# Fitting a helical minibinder to an OmpH family protein

How can a small protein cover greasy side chains that lie scattered among charged and polar ones? This site on a bacterial OmpH family outer membrane protein poses that problem, with phenylalanines, isoleucines and leucines sharing its helices with lysines, glutamates and asparagines.

Target sequence: MFYKKILLGLGILGILGLMAKVPQTKAATLEIGYIDLAEAFEKYHKTQESEKEFQAEKEKKVDEIKKQEEKINSLRTELEKKKGVLKKEEIEKRNEEIEEKTAKLSQFIREANTELSEKNTQLIKKRFDELKKAIENFAKKKKSSIILEEKSVLYGGTDFTEEFIEFLNKK

Starting binder, 75 residues: MSEEEMASRIRQKIEDLIEEAEADGSEKAEAFIEQLRTLLEKLDAADSTTAYMILQFSVNYIENLMLYVLRGLPQ

Computed backbone of the complex, before any changes:
Amino acid sequence: MFYKKILLGLGILGILGLMAKVPQTKAATLEIGYIDLAEAFEKYHKTQESEKEFQAEKEKKVDEIKKQEEKINSLRTELEKKKGVLKKEEIEKRNEEIEEKTAKLSQFIREANTELSEKNTQLIKKRFDELKKAIENFAKKKKSSIILEEKSVLYGGTDFTEEFIEFLNKK
Amino acid sequence: MSEEEMASRIRQKIEDLIEEAEADGSEKAEAFIEQLRTLLEKLDAADSTTAYMILQFSVNYIENLMLYVLRGLPQ
Repeated sequence: MFYKKILLGLGILGILGLMAKVPQTKAATLEIGYIDLAEAFEKYHKTQESEKEFQAEKEKKVDEIKKQEEKINSLRTELEKKKGVLKKEEIEKRNEEIEEKTAKLSQFIREANTELSEKNTQLIKKRFDELKKAIENFAKKKKSSIILEEKSVLYGGTDFTEEFIEFLNKK
Repeated sequence: MSEEEMASRIRQKIEDLIEEAEADGSEKAEAFIEQLRTLLEKLDAADSTTAYMILQFSVNYIENLMLYVLRGLPQ
């Protein structure tokens, strides 16, 4: 009864005129934005701290390598100077020492390369994981937004990159 | 492996990375090209197996950065 009175009050031809009188419902404004993740990664303060830490670690490895190489070269030079006065057994013993130190240096360099490569990969991945989490928090602040990676955008959208970097670096 | 073979492999890797960065064409890629050309100069000046091995630390570092910065997250 009540339902029919409402329908008759609006007129039969006009009730699907609910459609003609459908309020212009403001669809929630959908903001489609994008972030350049590579730029955000490079400008993230922890990425810059990680790069400095990596370069310091690399420098320590290089300094140790050079120190061991200088020692080996000194031993070779000393042996060459004394060859004419040393017994055959002493020459052989010194050559064995030089060969052993050279092999240990080569092993140290291989291990340093592995350690630096693993550390670099771990740090880069950790920073990108942190960026992904920060994007989620930034998106919550930007309500009703879709955030794309810049490389996925051919045209249009709002560039959130600078605003996101500011959000990212406020702590 | 000889020092000449090691130097040749390092040179080829640097040149391949430069080609990839040139194909990308972005400002980020140009910065990598500059660093890689500096590594070529250091390779030309290198005179020992140790120097070649140390140079590889820098080449590998730049390669890893290029994977993330230019290509996005690797699989």

All structures and outcomes here are computed predictions, and real binding may differ.

The binder meets the target mainly through its third helix. Each step makes several substitutions in the reference, the best binder so far, so their individual effects can only be inferred.

## The face of the third helix

Q: What do isoleucine 54 to phenylalanine, asparagine 64 to arginine and tyrosine 68 to phenylalanine do to the strength of the complex?

A: They are predicted to weaken it greatly. In the reference, binder Ile54 rests on target Val62 and Ile65, while binder Asn64 and Tyr68 share target Ile124. The variant has no reliable placement, perhaps because larger side chains crowd these surfaces.

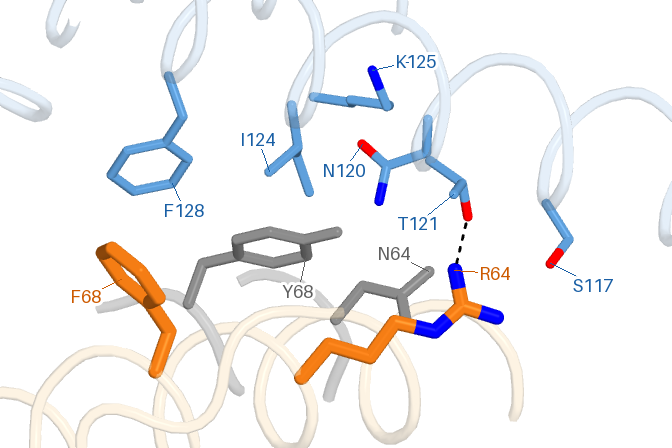
Asparagine 64 to arginine and tyrosine 68 to phenylalanine near target Ile124 and Phe128, with old side chains gray, new ones orange and target residues blue. In every panel, a dashed line is a polar contact in that particular model; the text follows the consensus of the predictions, so the two can differ.

Q: How do isoleucine 54 to leucine, phenylalanine 57 to methionine, asparagine 60 to threonine and tyrosine 61 to lysine affect binding?

A: They severely impair predicted binding, leaving the pose uncertain. Binder Phe57 nestles among target residues including Val62, Ile65 and Leu116, and binder Tyr61 meets target Phe54. Losing both rings plausibly strips away much of the nonpolar packing.

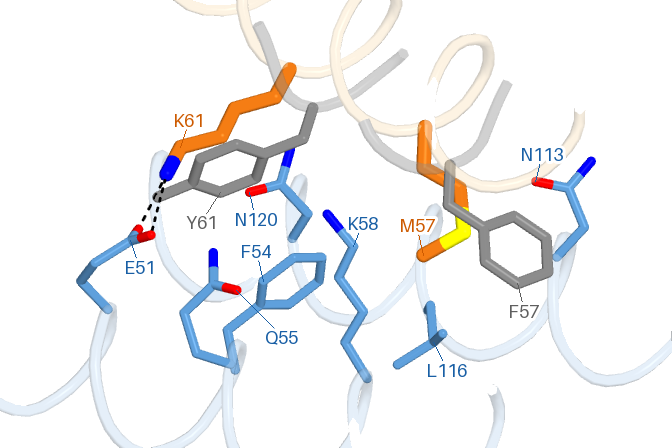
Phenylalanine 57 to methionine and tyrosine 61 to lysine, with target Phe54 and Leu116.

Q: Is a variant with tyrosine 61 to glutamine, asparagine 64 to serine and tyrosine 68 to leucine worth synthesizing for tighter binding?

A: No, it is expected to bind worse. The binder shifts: its Gln61 only grazes target Phe54, its Ser64 hydrogen-bonds to target Lys58, and its residue 68 leaves target Ile124 and Phe128 for Val62. The tyrosines may help hold the helix in register.

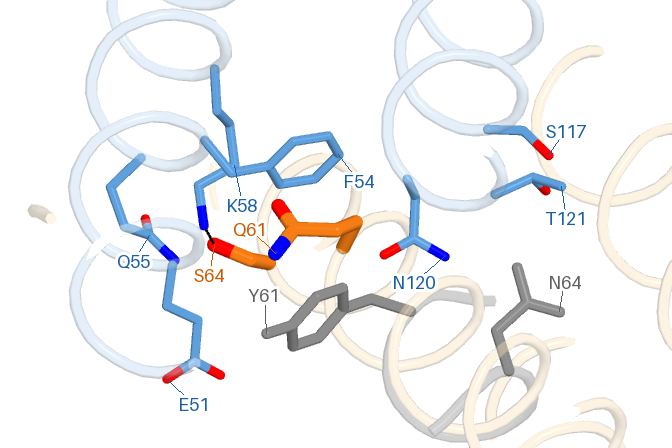
Tyrosine 61 to glutamine and asparagine 64 to serine, with target Phe54 and Lys58.

Q: Gain, loss or no change from phenylalanine 57 to methionine, leucine 70 to alanine and leucine 73 to valine?

A: A large predicted loss, with no dependable pose. Flexible methionine may fill the ring's space poorly, and shortening binder Leu73 could cost its contact with target Phe128.

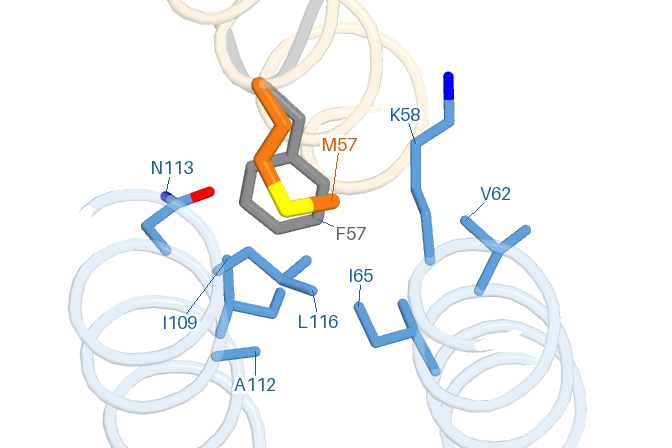
Phenylalanine 57 to methionine amid target Val62, Ile65 and Leu116.

## The helix and its flanking loops

Q: What happens to the complex with glutamate 27 to lysine, isoleucine 54 to threonine and proline 74 to glycine?

A: It is predicted to become much stronger, and this variant becomes the reference. Binder residues 27 and 74 make no steady contact before or after, and Thr54 only brushes the target. Elsewhere, binder Thr49 gains a backbone hydrogen bond to target Glu69 and binder Thr50 settles against target Lys66, while binder Asn60 loses its bond to target Asn113. These mixed changes do not readily explain so large a gain.

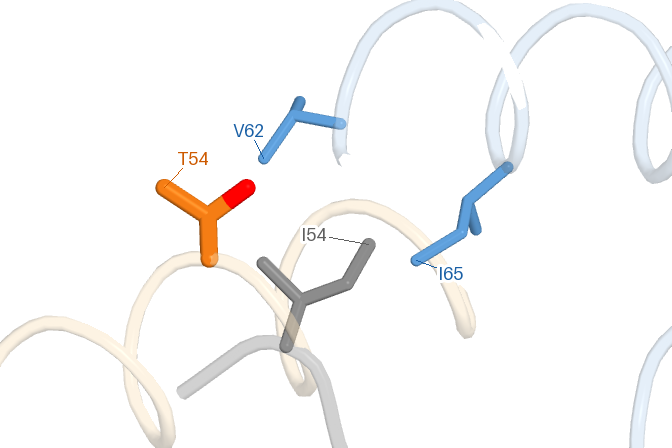
Isoleucine 54 to threonine beside target Val62 and Ile65.

Q: How does binding respond to serine 48 to proline, phenylalanine 57 to methionine, asparagine 64 to glutamine and leucine 73 to phenylalanine?

A: Modelled binding suffers badly, and no clear pose emerges. Binder residues 48 and 73 have little contact in the reference, so suspicion falls on replacing Phe57 and Asn64, though proline could also distort the loop.

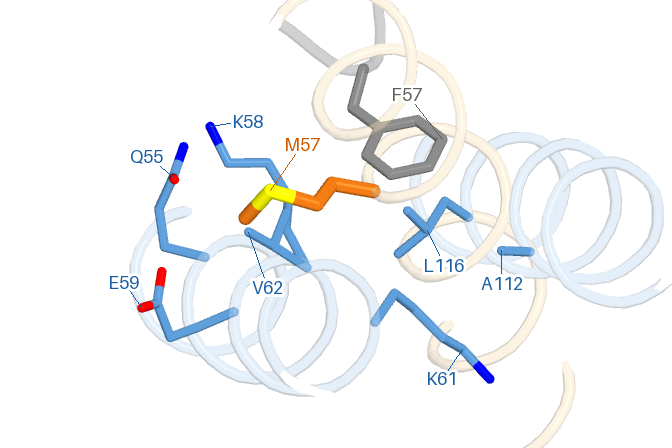
Phenylalanine 57 to methionine, overlaid on the earlier pose, with target Val62 and Leu116.

Q: Would tyrosine 61 to asparagine, tyrosine 68 to asparagine and leucine 73 to glycine be worth making for a tighter complex?

A: No, predicted binding is far worse. In an altered pose, binder Asn61 still meets target Phe54, but binder residue 68 again trades target Ile124 and Phe128 for Val62. A small amide seems a poor stand-in for a ring on that hydrophobic patch.

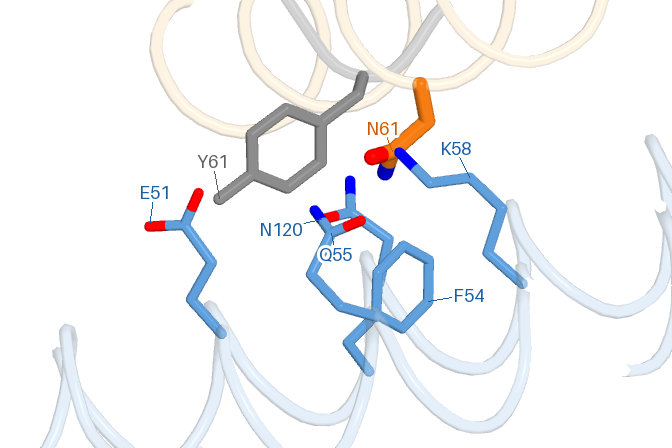
Tyrosine 61 to asparagine near target Glu51, Phe54 and Asn120.

Q: Gain, loss or no change from threonine 49 to phenylalanine, threonine 50 to tyrosine and serine 58 to glutamate?

A: A heavy computed loss. Both binder threonines hydrogen-bond with target Glu69 at the start of the third helix, and binder Ser58 bonds to target Lys58. The variant cannot be placed reliably; two bulky rings may disrupt the close approach to Glu69.

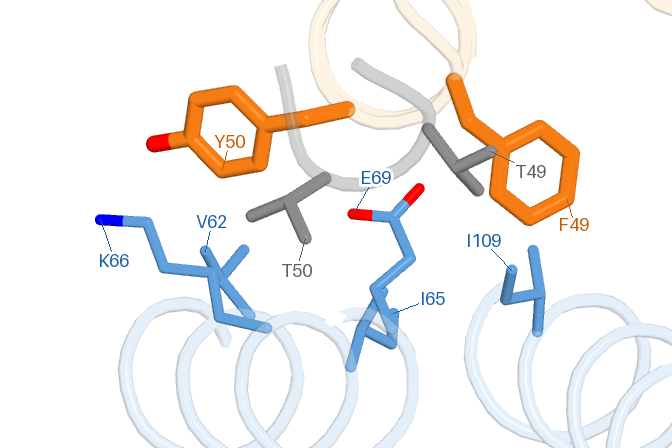
Threonine 49 to phenylalanine and threonine 50 to tyrosine, with target Lys66 and Glu69.

## Around the target's phenylalanines

Q: What do phenylalanine 57 to alanine, tyrosine 61 to phenylalanine and leucine 65 to glutamate do to the strength of the complex?

A: They sharply weaken the modelled complex, whose geometry becomes uncertain. Alanine probably leaves a hollow where binder Phe57 sits. Binder Leu65 covers target Phe41 and Ile124, where a carboxylate would shed water with little in return.

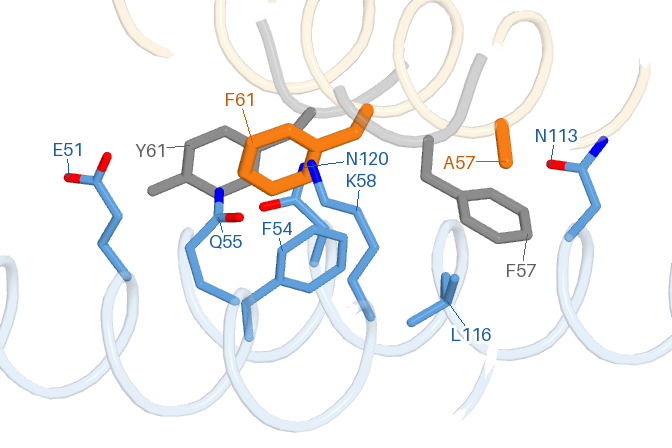
Phenylalanine 57 to alanine and tyrosine 61 to phenylalanine, with target Phe54 and Leu116.

Q: How do tyrosine 61 to arginine, tyrosine 68 to glutamate and valine 69 to arginine affect binding?

A: They are expected to impair it severely. The original residues lie against target Phe54, Phe128 and Phe41, respectively. Offering charges to all three rings is a likely reason that no trustworthy pose remains.

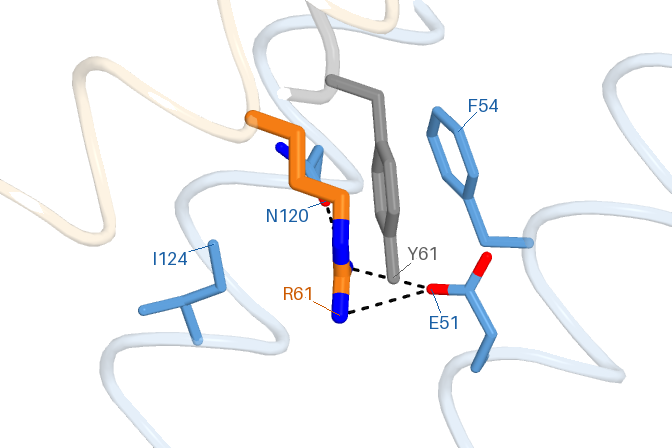
Tyrosine 61 to arginine near target Glu51 and Phe54.

Q: For tighter binding, should we synthesize the variant with aspartate 47 to asparagine, tyrosine 61 to phenylalanine, asparagine 64 to aspartate and leucine 65 to threonine?

A: No, it is predicted to bind far worse, without a settled pose. A ring survives at binder position 61, but positions 64 and 65 would present a charge and a short polar group to target Ile124, probably a poor match.

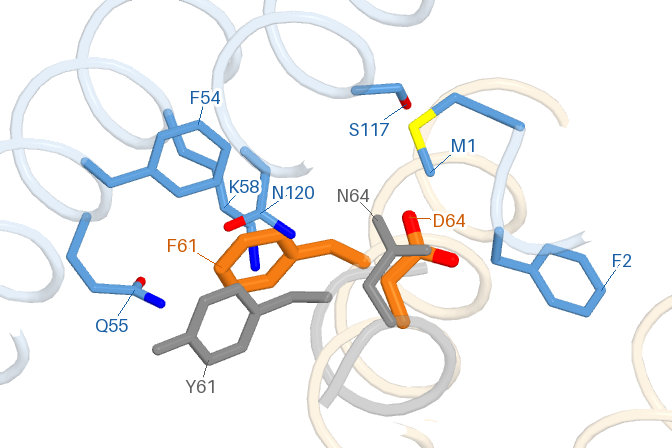
Tyrosine 61 to phenylalanine and asparagine 64 to aspartate, with target Phe54, Ser117 and Asn120.

Q: Gain, loss or no change from lysine 28 to asparagine, phenylalanine 57 to leucine, tyrosine 61 to threonine and asparagine 64 to tryptophan?

A: A large predicted loss, with the placement unresolved. Leucine and threonine may not reproduce the broad packing of the two rings, and tryptophan may be too big beside target Asn120 and Ile124.

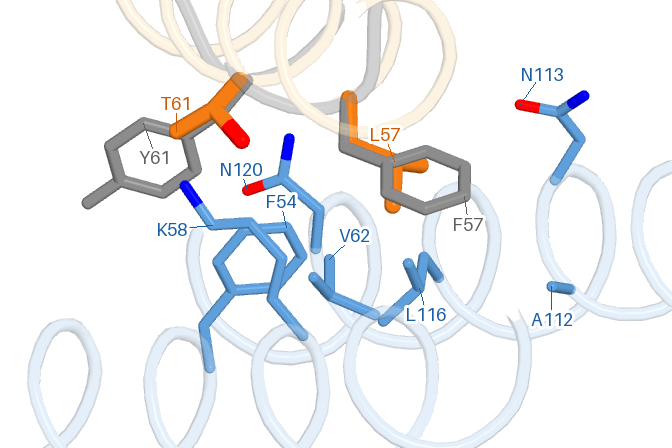
Phenylalanine 57 to leucine and tyrosine 61 to threonine, overlaid on the earlier pose, with target Phe54 and Leu116.

## The edges of the interface

Q: What do serine 48 to tyrosine, threonine 49 to asparagine, asparagine 64 to glutamine and leucine 73 to glutamine do to the complex?

A: They are computed to weaken it greatly. No convincing pose survives, although the binder's central rings are all retained. The changes may disturb the backbone bond to target Glu69 or the fit against target Asn120 and Ile124, but the contacts single out no cause.

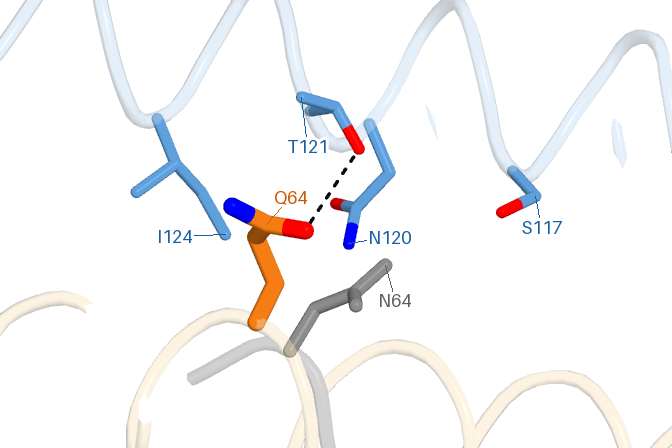
Asparagine 64 to glutamine near target Asn120 and Ile124.

Q: How does binding respond to lysine 28 to glutamate, threonine 49 to isoleucine, methionine 53 to alanine and valine 69 to isoleucine?

A: Predicted binding improves, and all four substitutions enter the reference. Binder Ile49 keeps the backbone bond to target Glu69 and adds packing against it and target Leu105. Binder Ala53 still touches target Ile65 and Ile109, while binder Ile69 stays on target Phe41 and takes over from binder Leu70 in making a backbone bond to target Lys151.

On the second helix, binder Glu28 rests on target Ala38 near the like charge of target Asp36, but binder Lys27 now forms a salt bridge with that aspartate. The bridge and added packing plausibly outweigh the repulsion.

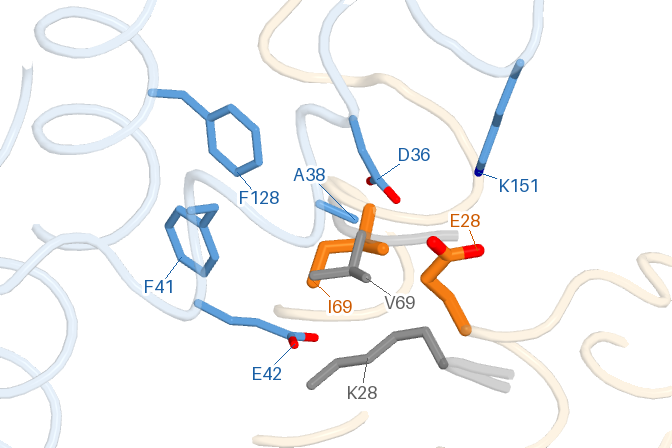
Valine 69 to isoleucine and lysine 28 to glutamate, with target Asp36, Phe41 and Lys151.

Q: Are methionine 6 to tyrosine, serine 58 to leucine and leucine 65 to methionine worth making for tighter binding?

A: Probably not; predicted binding is about the same, so the reference stays. Binder Leu58 replaces a hydrogen bond to target Lys58 with packing, and binder Tyr6 remains peripheral. Binder Met65 still covers target Phe41 and Ile124, suggesting that another hydrophobic side chain can serve there.

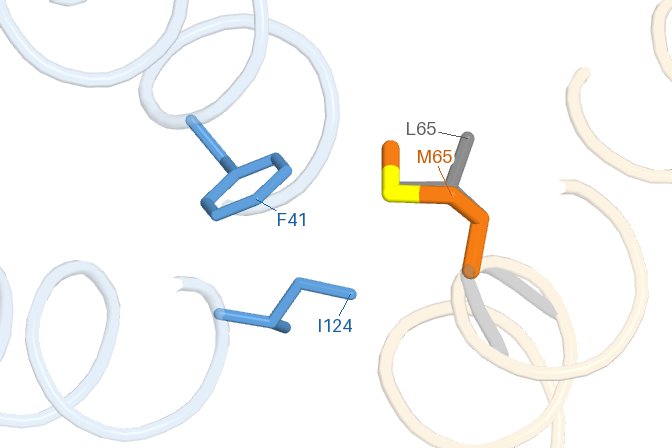
Leucine 65 to methionine beside target Phe41 and Ile124.

Q: Gain, loss or no change from lysine 42 to glutamate, serine 48 to threonine and serine 58 to aspartate?

A: No notable change is predicted, and none is kept. Binder positions 42 and 48 still have little or no contact. Binder Asp58 turns the hydrogen bond with target Lys58 into a salt bridge, whose attraction may be offset by the cost of displacing water.

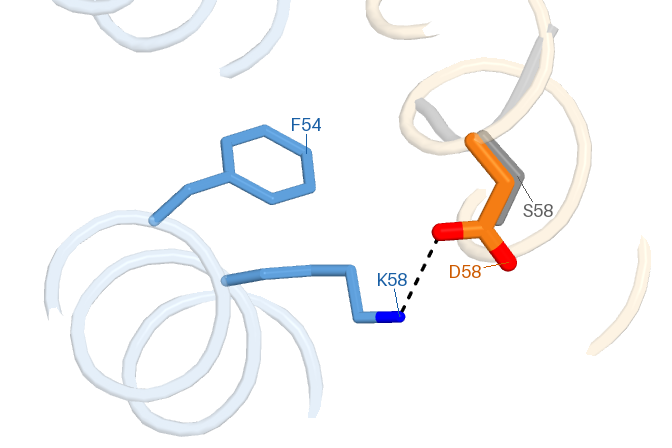
Serine 58 to aspartate near target Phe54 and Lys58.

Q: What do alanine 53 to arginine, glutamine 56 to asparagine, asparagine 64 to phenylalanine and leucine 70 to tyrosine do to the strength of the complex?

A: They are expected to weaken it drastically, leaving its arrangement unclear. Arginine would bring bulk and charge against target Ile65 and Ile109. Hydrogen bonds from binder Gln56 to target Asn113 and from binder Asn64 to target Ser117 are also at risk.

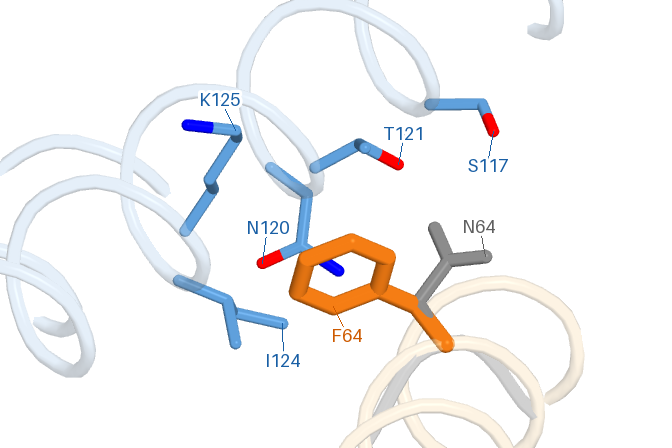
Asparagine 64 to phenylalanine, overlaid on the earlier pose, with target Ser117 and Ile124.

Q: How do lysine 27 to arginine, serine 48 to alanine, glutamine 56 to isoleucine and leucine 70 to phenylalanine affect binding?

A: They greatly impair modelled binding, and no reliable pose is found. Isoleucine cannot replace the glutamine side chain as a hydrogen-bonding partner for target Asn113, and arginine, though still positive, may meet target Asp36 differently.

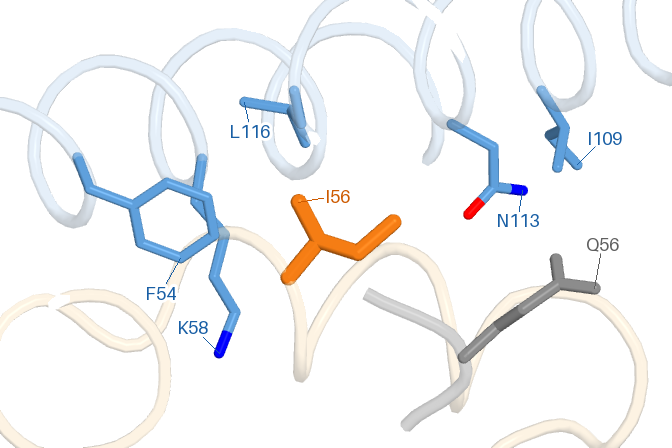
Glutamine 56 to isoleucine, overlaid on the earlier pose, with target Ile109 and Asn113.

## The whole interface

The best design is predicted to bind far better than the start. It combines glutamate 27 to lysine, isoleucine 54 to threonine and proline 74 to glycine with the later lysine 28 to glutamate, threonine 49 to isoleucine, methionine 53 to alanine and valine 69 to isoleucine.

Final sequence: MSEEEMASRIRQKIEDLIEEAEADGSKEAEAFIEQLRTLLEKLDAADSITAYATLQFSVNYIENLMLYILRGLGQ

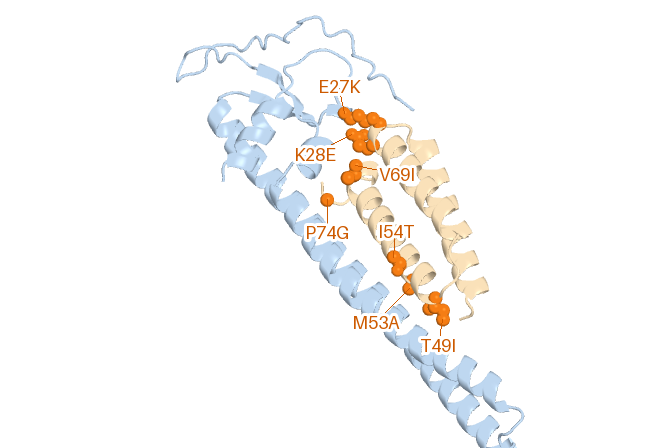
The final complex, with the target pale blue, the binder pale orange and side chains that differ from the start as orange spheres.

The predictions favor a binder helix with three aromatic anchors: Phe57 among target Val62, Ile65 and Leu116, Tyr61 against target Phe54, and Tyr68 against target Ile124 and Phe128. Around them, they favor nonpolar residues at binder positions 65 and 69 to cover target Phe41, and isoleucine at 49 to reach target Leu105. Small side chains suffice at 53 and 54, and position 58 accepts serine, leucine or aspartate.

The favored polar pairs join binder Lys27 to target Asp36, binder Thr50 to target Glu69, binder Gln56 and Asn60 to target Asn113, and binder Asn64 to target Ser117. With the caution that every substitution is tested alongside others, the predictions argue against removing the aromatic anchors, replacing binder Asn64, putting rings at 49 and 50, or pointing charges at the target's hydrophobic patches.